Mutations in a minibinder against a putative prophage LambdaSo DNA methyltransferase

The surface covered by the binder consisted mostly of loops, where arginines and lysines lay among prolines and aromatic rings. It belonged to the putative DNA modification methyltransferase of prophage LambdaSo, and the binder was a 69-residue minibinder. All structures and effects on binding described here were predicted by computation, and none was measured.

Target sequence: MEDNEKAASVHFSSASNTWDTPDEFYQKLNAAWNFTLDPAAMDETAKCNKYYTPETDGLSHSWNGETVWCNPPYGREIKNWYKKFDEEFKQNGTTIVALPPARTDTIYFHKYVKDSATAICFVKGRLKFDNRNLPLWTEEGSHKKNGAPFPSMIVIYDNDLTNEKIKVLQELGLVVRPW

Starting binder sequence: MSGEVLLEVINFEDLRIEVLIDPESGTFFADIVERDEDELYMIDAFNSDSLDELYEQIEEYAREFAKNQ

Folding the sequences together gives this model.
């Protein structure tokens, strides 16, 4: 009984800003993009053979020449990831597909997404993230989290946004294009 | 665009806690947003099929947040 409900919450520390993307969802996008880099991963959650963790610091590396899949850490750090997406796209033309929370009321959305992203897909429903380390069911404290899905959007930076890619996005949600 | 319905917004210190229901599944959600000056950050979320249980989780979260201020 308890093992089912607590499996995803066990072992997660105060660094609960990372969420493991459902594999089926990832694979649909990967079929169209063939991602080569996951810069915001953990060893156990990485989606690509090439990945960075908090220790190896994906923000400090050039992503030039990569096709990037990024589920960024949420919370205060997310603006740094948005800034990196914008910089990599503008400077290197790096293809980036990111999965942040669907929060469009933030300053960093208007600064780094509205004016520079190629497309946005508002995901239908809430993704059921597969999190082996459900946040805040820690041995350190009594705080309990059940690991809820966030409302998500897919933010696309891609100079070659083909009809095939758009079709995949349309199967996942509402696709819009910033002006 | 989900069919989720906002039930309540709770403001507690720097937190904005949005309570919602998905009417198709009957699942309740608490989306935790932190304010920092003019900026907003989505920092956490939880769910439950019981509204009472959700509010217990919210109360516990708020207590732990207050301890770490």
């Amino acid at each position: 009984m308890e093992d089912n409900e607590k499996a995803a919450s066990v072992h997660f520390s105060s660094a609960s800003n990372t969420w493991d993307t459902p594999d089926e969802f990832y694979q649909k996008l990967n079929a169209a993009w063939n991602f080569t880099l996951d810069p915001a991963a953990m060893d156990e959650t990485a989606k690509c053979n090439k990945y960075y963790t908090p220790e190896t610091d994906g923000l400090s590396h050039s992503w030039n020449g990569e096709t990037v899949w990024c589920n960024p850490p949420y919370g205060r750090e997310i603006k740094n990831w948005y800034k990196k997406f914008d910089e990599e796209f503008k400077q290197n033309g790096t293809t980036i597909v990111a999965l942040p929370p669907a929060r469009t009321d933030t300053i960093y959305f208007h600064k780094y997404v509205k004016d520079s992203a190629t497309a946005i897909c508002f995901v239908k429903g809430r993704l059921k993230f597969d999190n082996r380390n459900l946040p805040l069911w820690t041995e350190e404290g009594s705080h309990k989290k059940n690991g809820a899905p966030f409302p998500s959007m897919i933010v696309i930076y891609d100079n070659d946004l083909t009809n095939e890619k758009i079709k995949v996005l349309q199967e996942l949600g509402l696709v819009v294009r910033p002006w | 665009m989900s069919g989720e319905v906002l039930l309540e917004v709770i403001n507690f210190e720097d937190l904005r806690i949005e309570v919602l229901i998905d009417p198709e599944s009957g699942t309740f959600f608490a989306d935790i947003v932190e304010r920092d000056e003019d900026e907003l950050y989505m920092i956490d979320a939880f769910n439950s099929d019981s509204l009472d249980e959700l509010y217990e989780q919210i109360e516990e979260y708020a207590r732990e947040f207050a301890k770490n201020q």

In the starting model, the binder's fourth strand ran past target G75, Y108 and F150, while acidic binder side chains paired with target R76, R103, R126 and K145. Each round began from the best design so far and was compared with it, and only improvements were carried forward.

1. Q57L and E60H, both in the binder's helix, were predicted to be tolerated but brought no gain. Q57 had hydrogen-bonded to target N146, and E60 had grazed target S142 and H143. The binder shifted, and both new side chains rested against target W137, perhaps trading a polar contact for packing of similar worth.

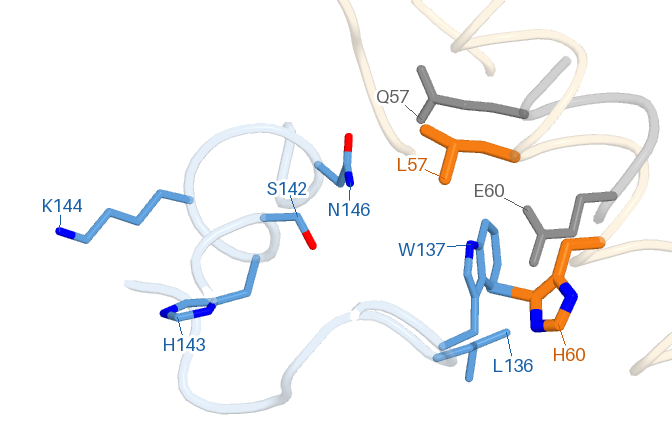
Q57L and E60H near target W137, H143 and N146, with old side chains in gray, new ones in orange and target residues in blue. Each close-up shows one of several predicted models, with close polar atoms joined by dashes; the text follows the consensus of the predictions, so the two can differ.

2. For L40I and A45F, in the fourth strand, the predicted effect was negative. L40 had lightly touched target D105, T106 and Y108, and A45 had sat against target F150. The variant could not be placed reliably. A phenyl ring may not fit where a methyl group did, although the two mutations were not separated.

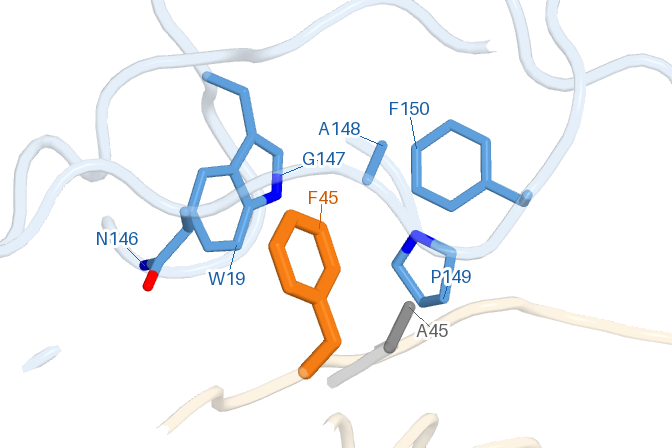
A45F beside target W19, P149 and F150.

3. E4K, in a loop near the N-terminus, and D44Y, in the fourth strand, were together predicted to be damaging. The original acids had formed salt bridges with target R126 and K145, respectively. No dependable pose emerged, plausibly because two attractions to a basic surface had been removed at once.

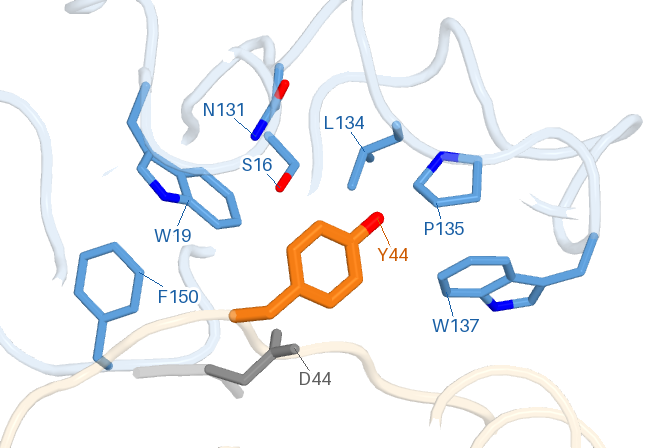
D44Y with target W19, W137 and F150.

4. Y41Q in the fourth strand and E60L in the helix were predicted to be advantageous, and both were kept. Y41 had lain against target G75, R76, K79 and Y108 and hydrogen-bonded to K79, whereas glutamine retained only G75. Position 60 exchanged faint contact with target S142 and H143 for faint contact with W137. As the pose moved, binder D44, A45 and F65 gained packing with target W19, P149 and F12, respectively, while binder E39 lost its hydrogen bond to target Y108 and binder N47 left target A148. The new packing may have outweighed the losses.

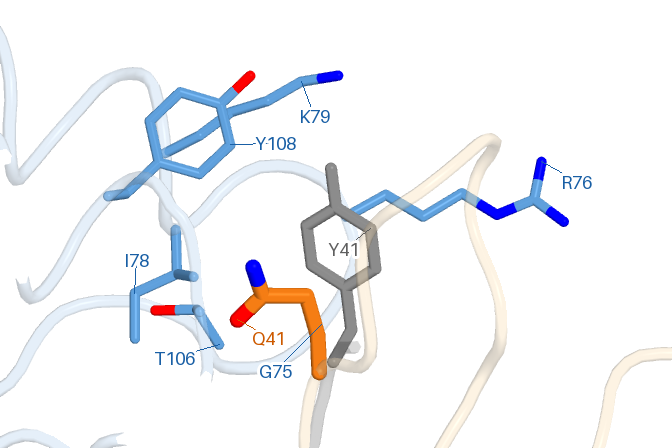
Y41Q among target G75, R76, K79 and Y108.

5. A45R alone had a strongly negative predicted effect. This fourth-strand alanine had nestled against target P149 and F150, and with arginine the binder had no well-defined position. The spot probably offered too little room for a long, charged side chain.

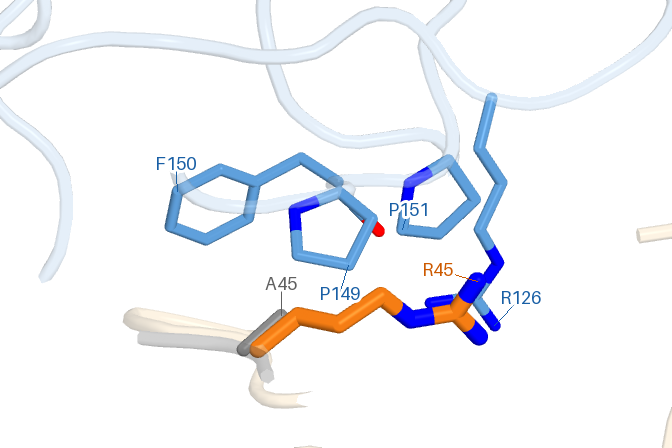
A45R, overlaid on the earlier design's pose, near target R126, P149 and F150.

6. The fourth-strand mutation E39K was predicted to be severely damaging. Glutamate had leaned on target I107 and hydrogen-bonded to its backbone, and the lysine variant gave no trustworthy complex. A carboxylate can accept a hydrogen bond from a backbone amide, which a lysine side chain cannot, and this may explain the loss.

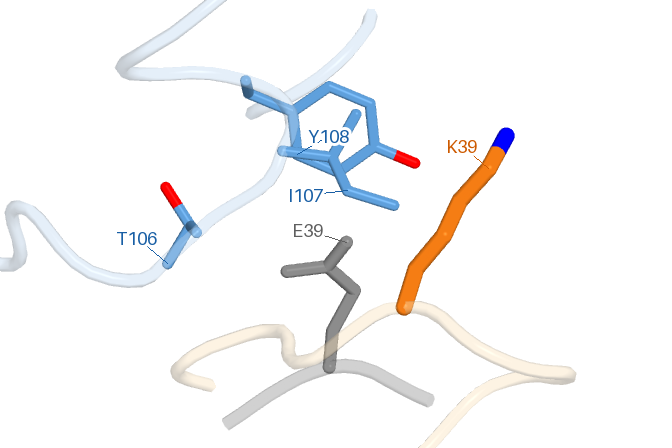
E39K next to target T106, I107 and Y108.

7. With N47E in the fourth strand and F65Y in the helix, the predicted effect was positive, and the pair joined the best design so far. Position 47 kept its contact with target P149 and added a salt bridge to target K128 and a hydrogen bond to target N146. Either ring at position 65 met target F12. Elsewhere, binder L40 gained a backbone hydrogen bond to target Y108, and binder Q41 reached target R76. The new charge pair was a plausible cause, but neither mutation was tested alone.

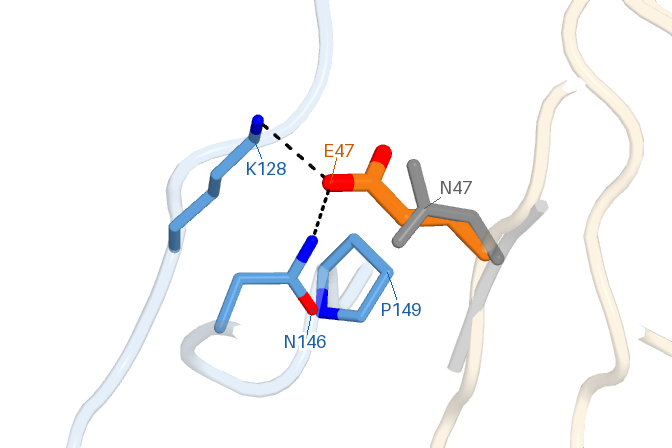
N47E with target K128, N146 and P149.

8. D44G was predicted to be highly damaging. In the best design so far, this aspartate had touched target W19 and formed a salt bridge with target K144. With glycine, the binder's placement became uncertain. Removing the side chain sacrificed both contacts and may also have loosened the fourth strand.

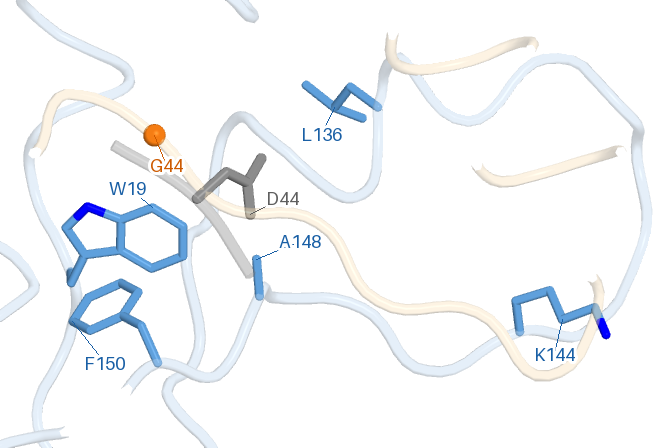
D44G near target W19, K144 and F150.

9. Combining L20I in the second strand with A45L in the fourth gave a large negative predicted effect. L20 had only brushed target R126, whereas A45 had fitted against target P149 and F150. No reliable pose was found. Crowding at position 45 would agree with rounds 2 and 5, though L20I could have contributed.

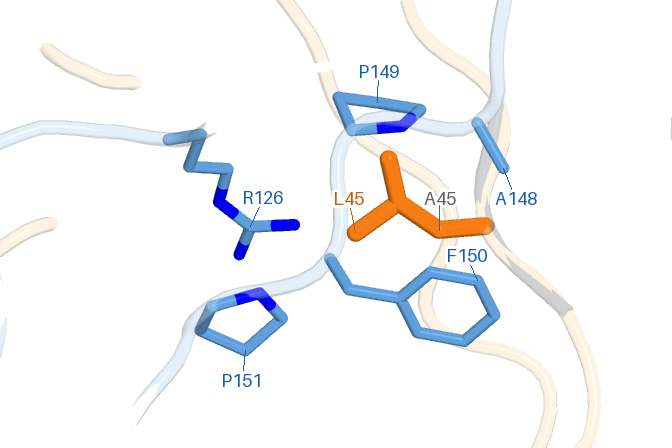
A45L, superimposed on the earlier design's pose, beside target P149, F150 and P151.

10. Q41Y, which returned tyrosine to the fourth strand, was predicted to be advantageous and was retained. Glutamine had contacted target G75 and R76. Tyrosine kept both, extended to target I78 and Y108, and hydrogen-bonded to target K79. A ring with a polar tip appeared to suit this partly nonpolar patch. In hindsight, the gain in round 4 may have come from E60L, although the surrounding sequence differed.

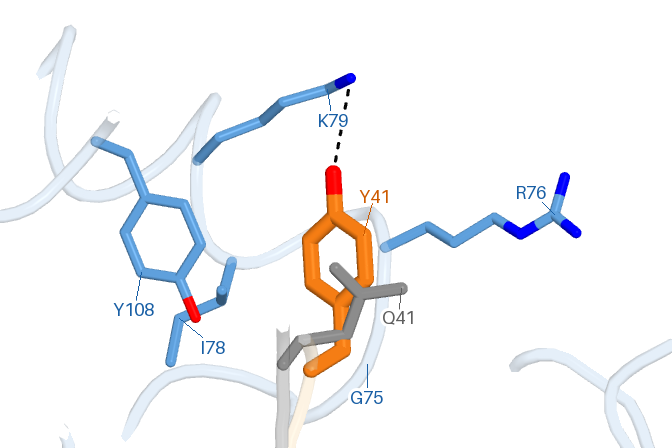
Q41Y among target R76, I78, K79 and Y108.

11. The predicted effect of the adjacent mutations Y41Q and M42F was strongly negative. Glutamine hydrogen-bonded to target Y108 but gave up target R76, I78 and K79. Phenylalanine met target P101, R103, F150 and P151, as methionine had, and its backbone bonded to that of target G75. The binder shifted, and its E39 and L40 lost their contacts with target Y108. Round 10 implied that losing tyrosine was costly, leaving the share of M42F unclear.

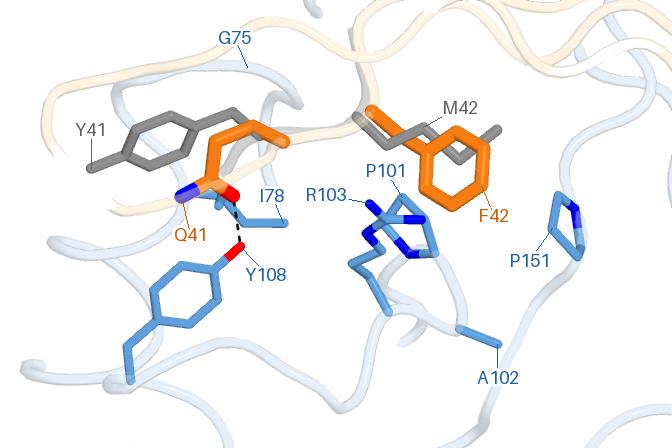
M42F and Y41Q with target G75, P101, R103 and Y108.

12. E39Y and I43Y, also in the fourth strand, were predicted to be very damaging. E39 had lain along target T106, I107 and Y108, bonded to the I107 backbone, while I43 had skimmed target W19, G75 and F150. The variant found no convincing pose. Loss of the glutamate could account for this, as in round 6, but extra bulk at position 43 might also have interfered.

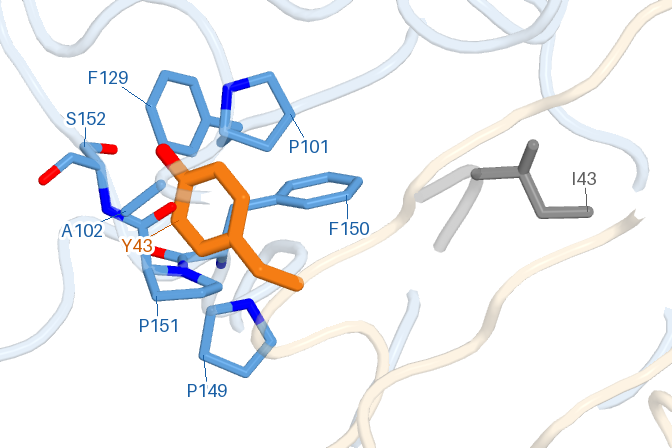
I43Y, placed on the earlier design's pose, near target P101, F129 and F150.

13. M42W in the fourth strand, with E64R in the helix, had a sharply negative predicted effect. Tryptophan touched the same four target residues as methionine, and position 64 kept target F12 but lost target W137. These small contact changes did not explain so large a drop. Flexible methionine may fit better than a rigid ring, but neither aromatic replacement was tried alone.

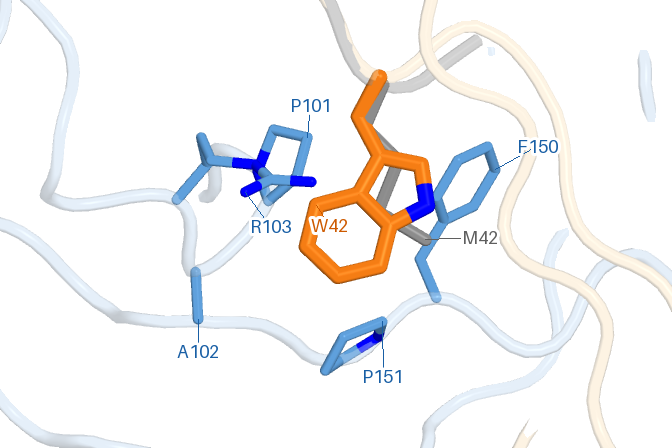
M42W against target P101, R103, F150 and P151.

14. Y65H in the helix and Q69H at the C-terminus were predicted to be tolerated, and were not kept. Histidine 65 lost tyrosine's contact with target F12, and neither residue at position 69 engaged the target steadily. Binder residues 44 to 46 also lost their contacts with target H143, suggesting that these interactions were dispensable.

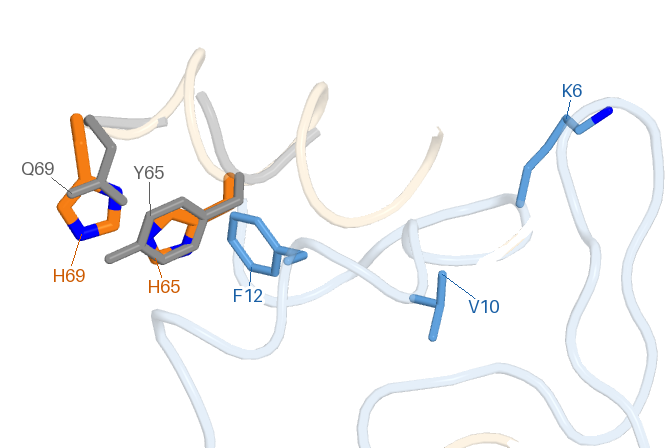
Y65H and Q69H with target K6, V10 and F12.

15. For E53H, in the helix, the predicted effect was neutral. Neither side chain made lasting contact with the target. Binder Y61 and E64 came away from target F12 at no evident cost.

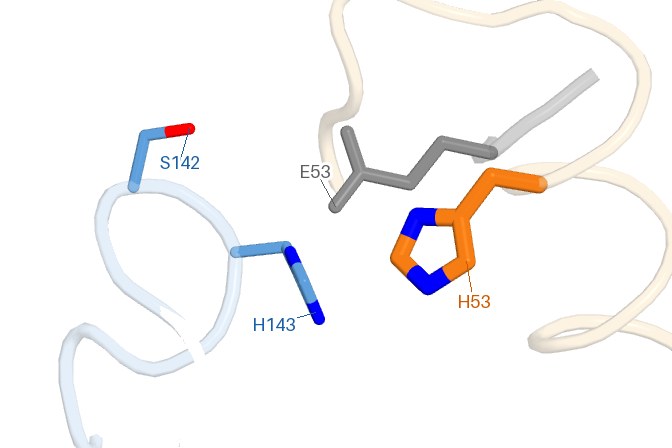
E53H shown with target S142 and H143.

16. L40E, in the fourth strand, was predicted to be tolerated without benefit. The hydrogen bond to target Y108 survived, as might be expected for one made by the binder's backbone. Glutamate came near the like charge of target D105, while binder D44 gained packing with target H143. Any repulsion was apparently small or offset.

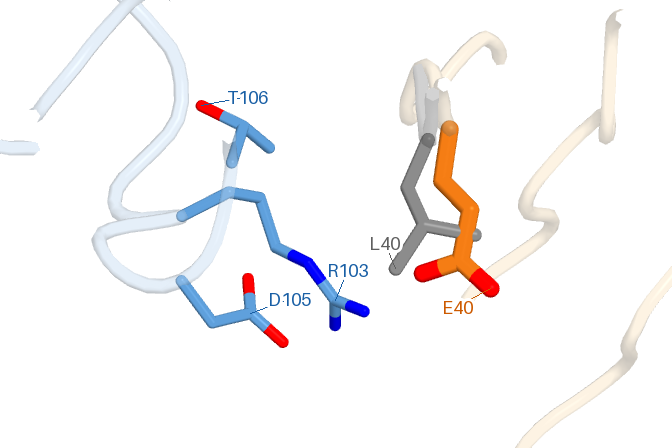
L40E near target R103, D105 and T106.

17. F29Q in the third strand and Y61F in the helix were predicted to be damaging. F29 had spanned target R126 and P149, whereas glutamine touched and hydrogen-bonded to R126 but no longer reached P149. Position 61 still met target F12 and W137, though binder E64 lost F12. The missing ring at position 29 seemed the likelier cause, but it was not isolated.

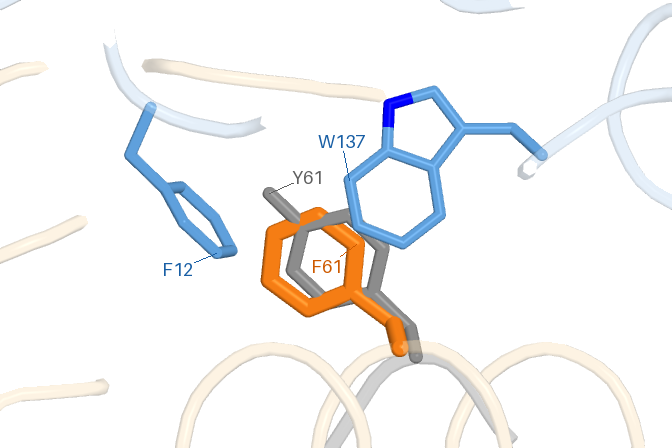
Y61F beside target F12 and W137.

18. D31W in the third strand and Y61R in the helix produced a strongly negative predicted effect. Tryptophan replaced the salt bridge to target R126 with packing against target P151 and a hydrogen bond to the backbone of target P149. Arginine kept neither of tyrosine's contacts with target F12 and W137. In the shifted pose, binder M42 and D44 gained contacts, but binder L40 lost its bond to target Y108 and binder Y41 left target I78. The gains apparently could not make up for the lost charge pair and aromatic packing.

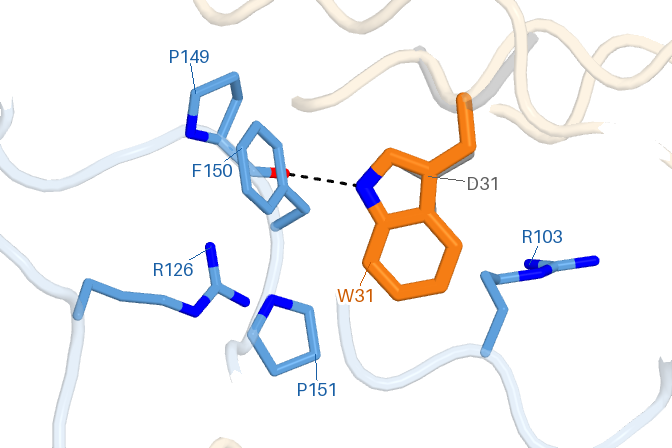
D31W near target R126, P149 and P151, with the old binder overlaid on the new pose.

The best design overall came from round 10. It differed from the start by N47E, E60L and F65Y, was predicted to be far better as a binder, and had a confidently modelled interface.

Final binder sequence: MSGEVLLEVINFEDLRIEVLIDPESGTFFADIVERDEDELYMIDAFESDSLDELYEQIELYAREYAKNQ

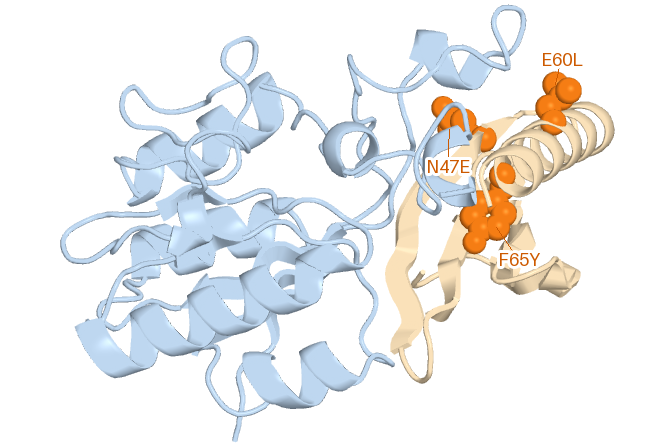
The whole final complex, with the target in pale blue, the binder in pale orange and side chains that differ from the start as orange spheres.

The predictions favored an interface carried by the binder's fourth strand. Single mutations gave the clearest preferences: glutamate at 39 for the backbone of target I107, tyrosine at 41 for the patch around target I78, K79 and Y108, aspartate at 44 near target W19, and a small alanine at 45 against target P149 and F150. Paired mutations, with less certainty, supported methionine at 42, glutamate at 47 opposite target K128, leucine at 60, and an aromatic ring at 61 against target F12 and W137. They also supported surrounding target R126 with binder acids at 4 and 31 and phenylalanine at 29. Binder positions 40, 53, 65 and 69 showed room for variation. The predictions argued against enlarging position 45, putting rings at 42 or 43, and replacing the acids at 4, 31, 39 or 44 on this largely basic target surface.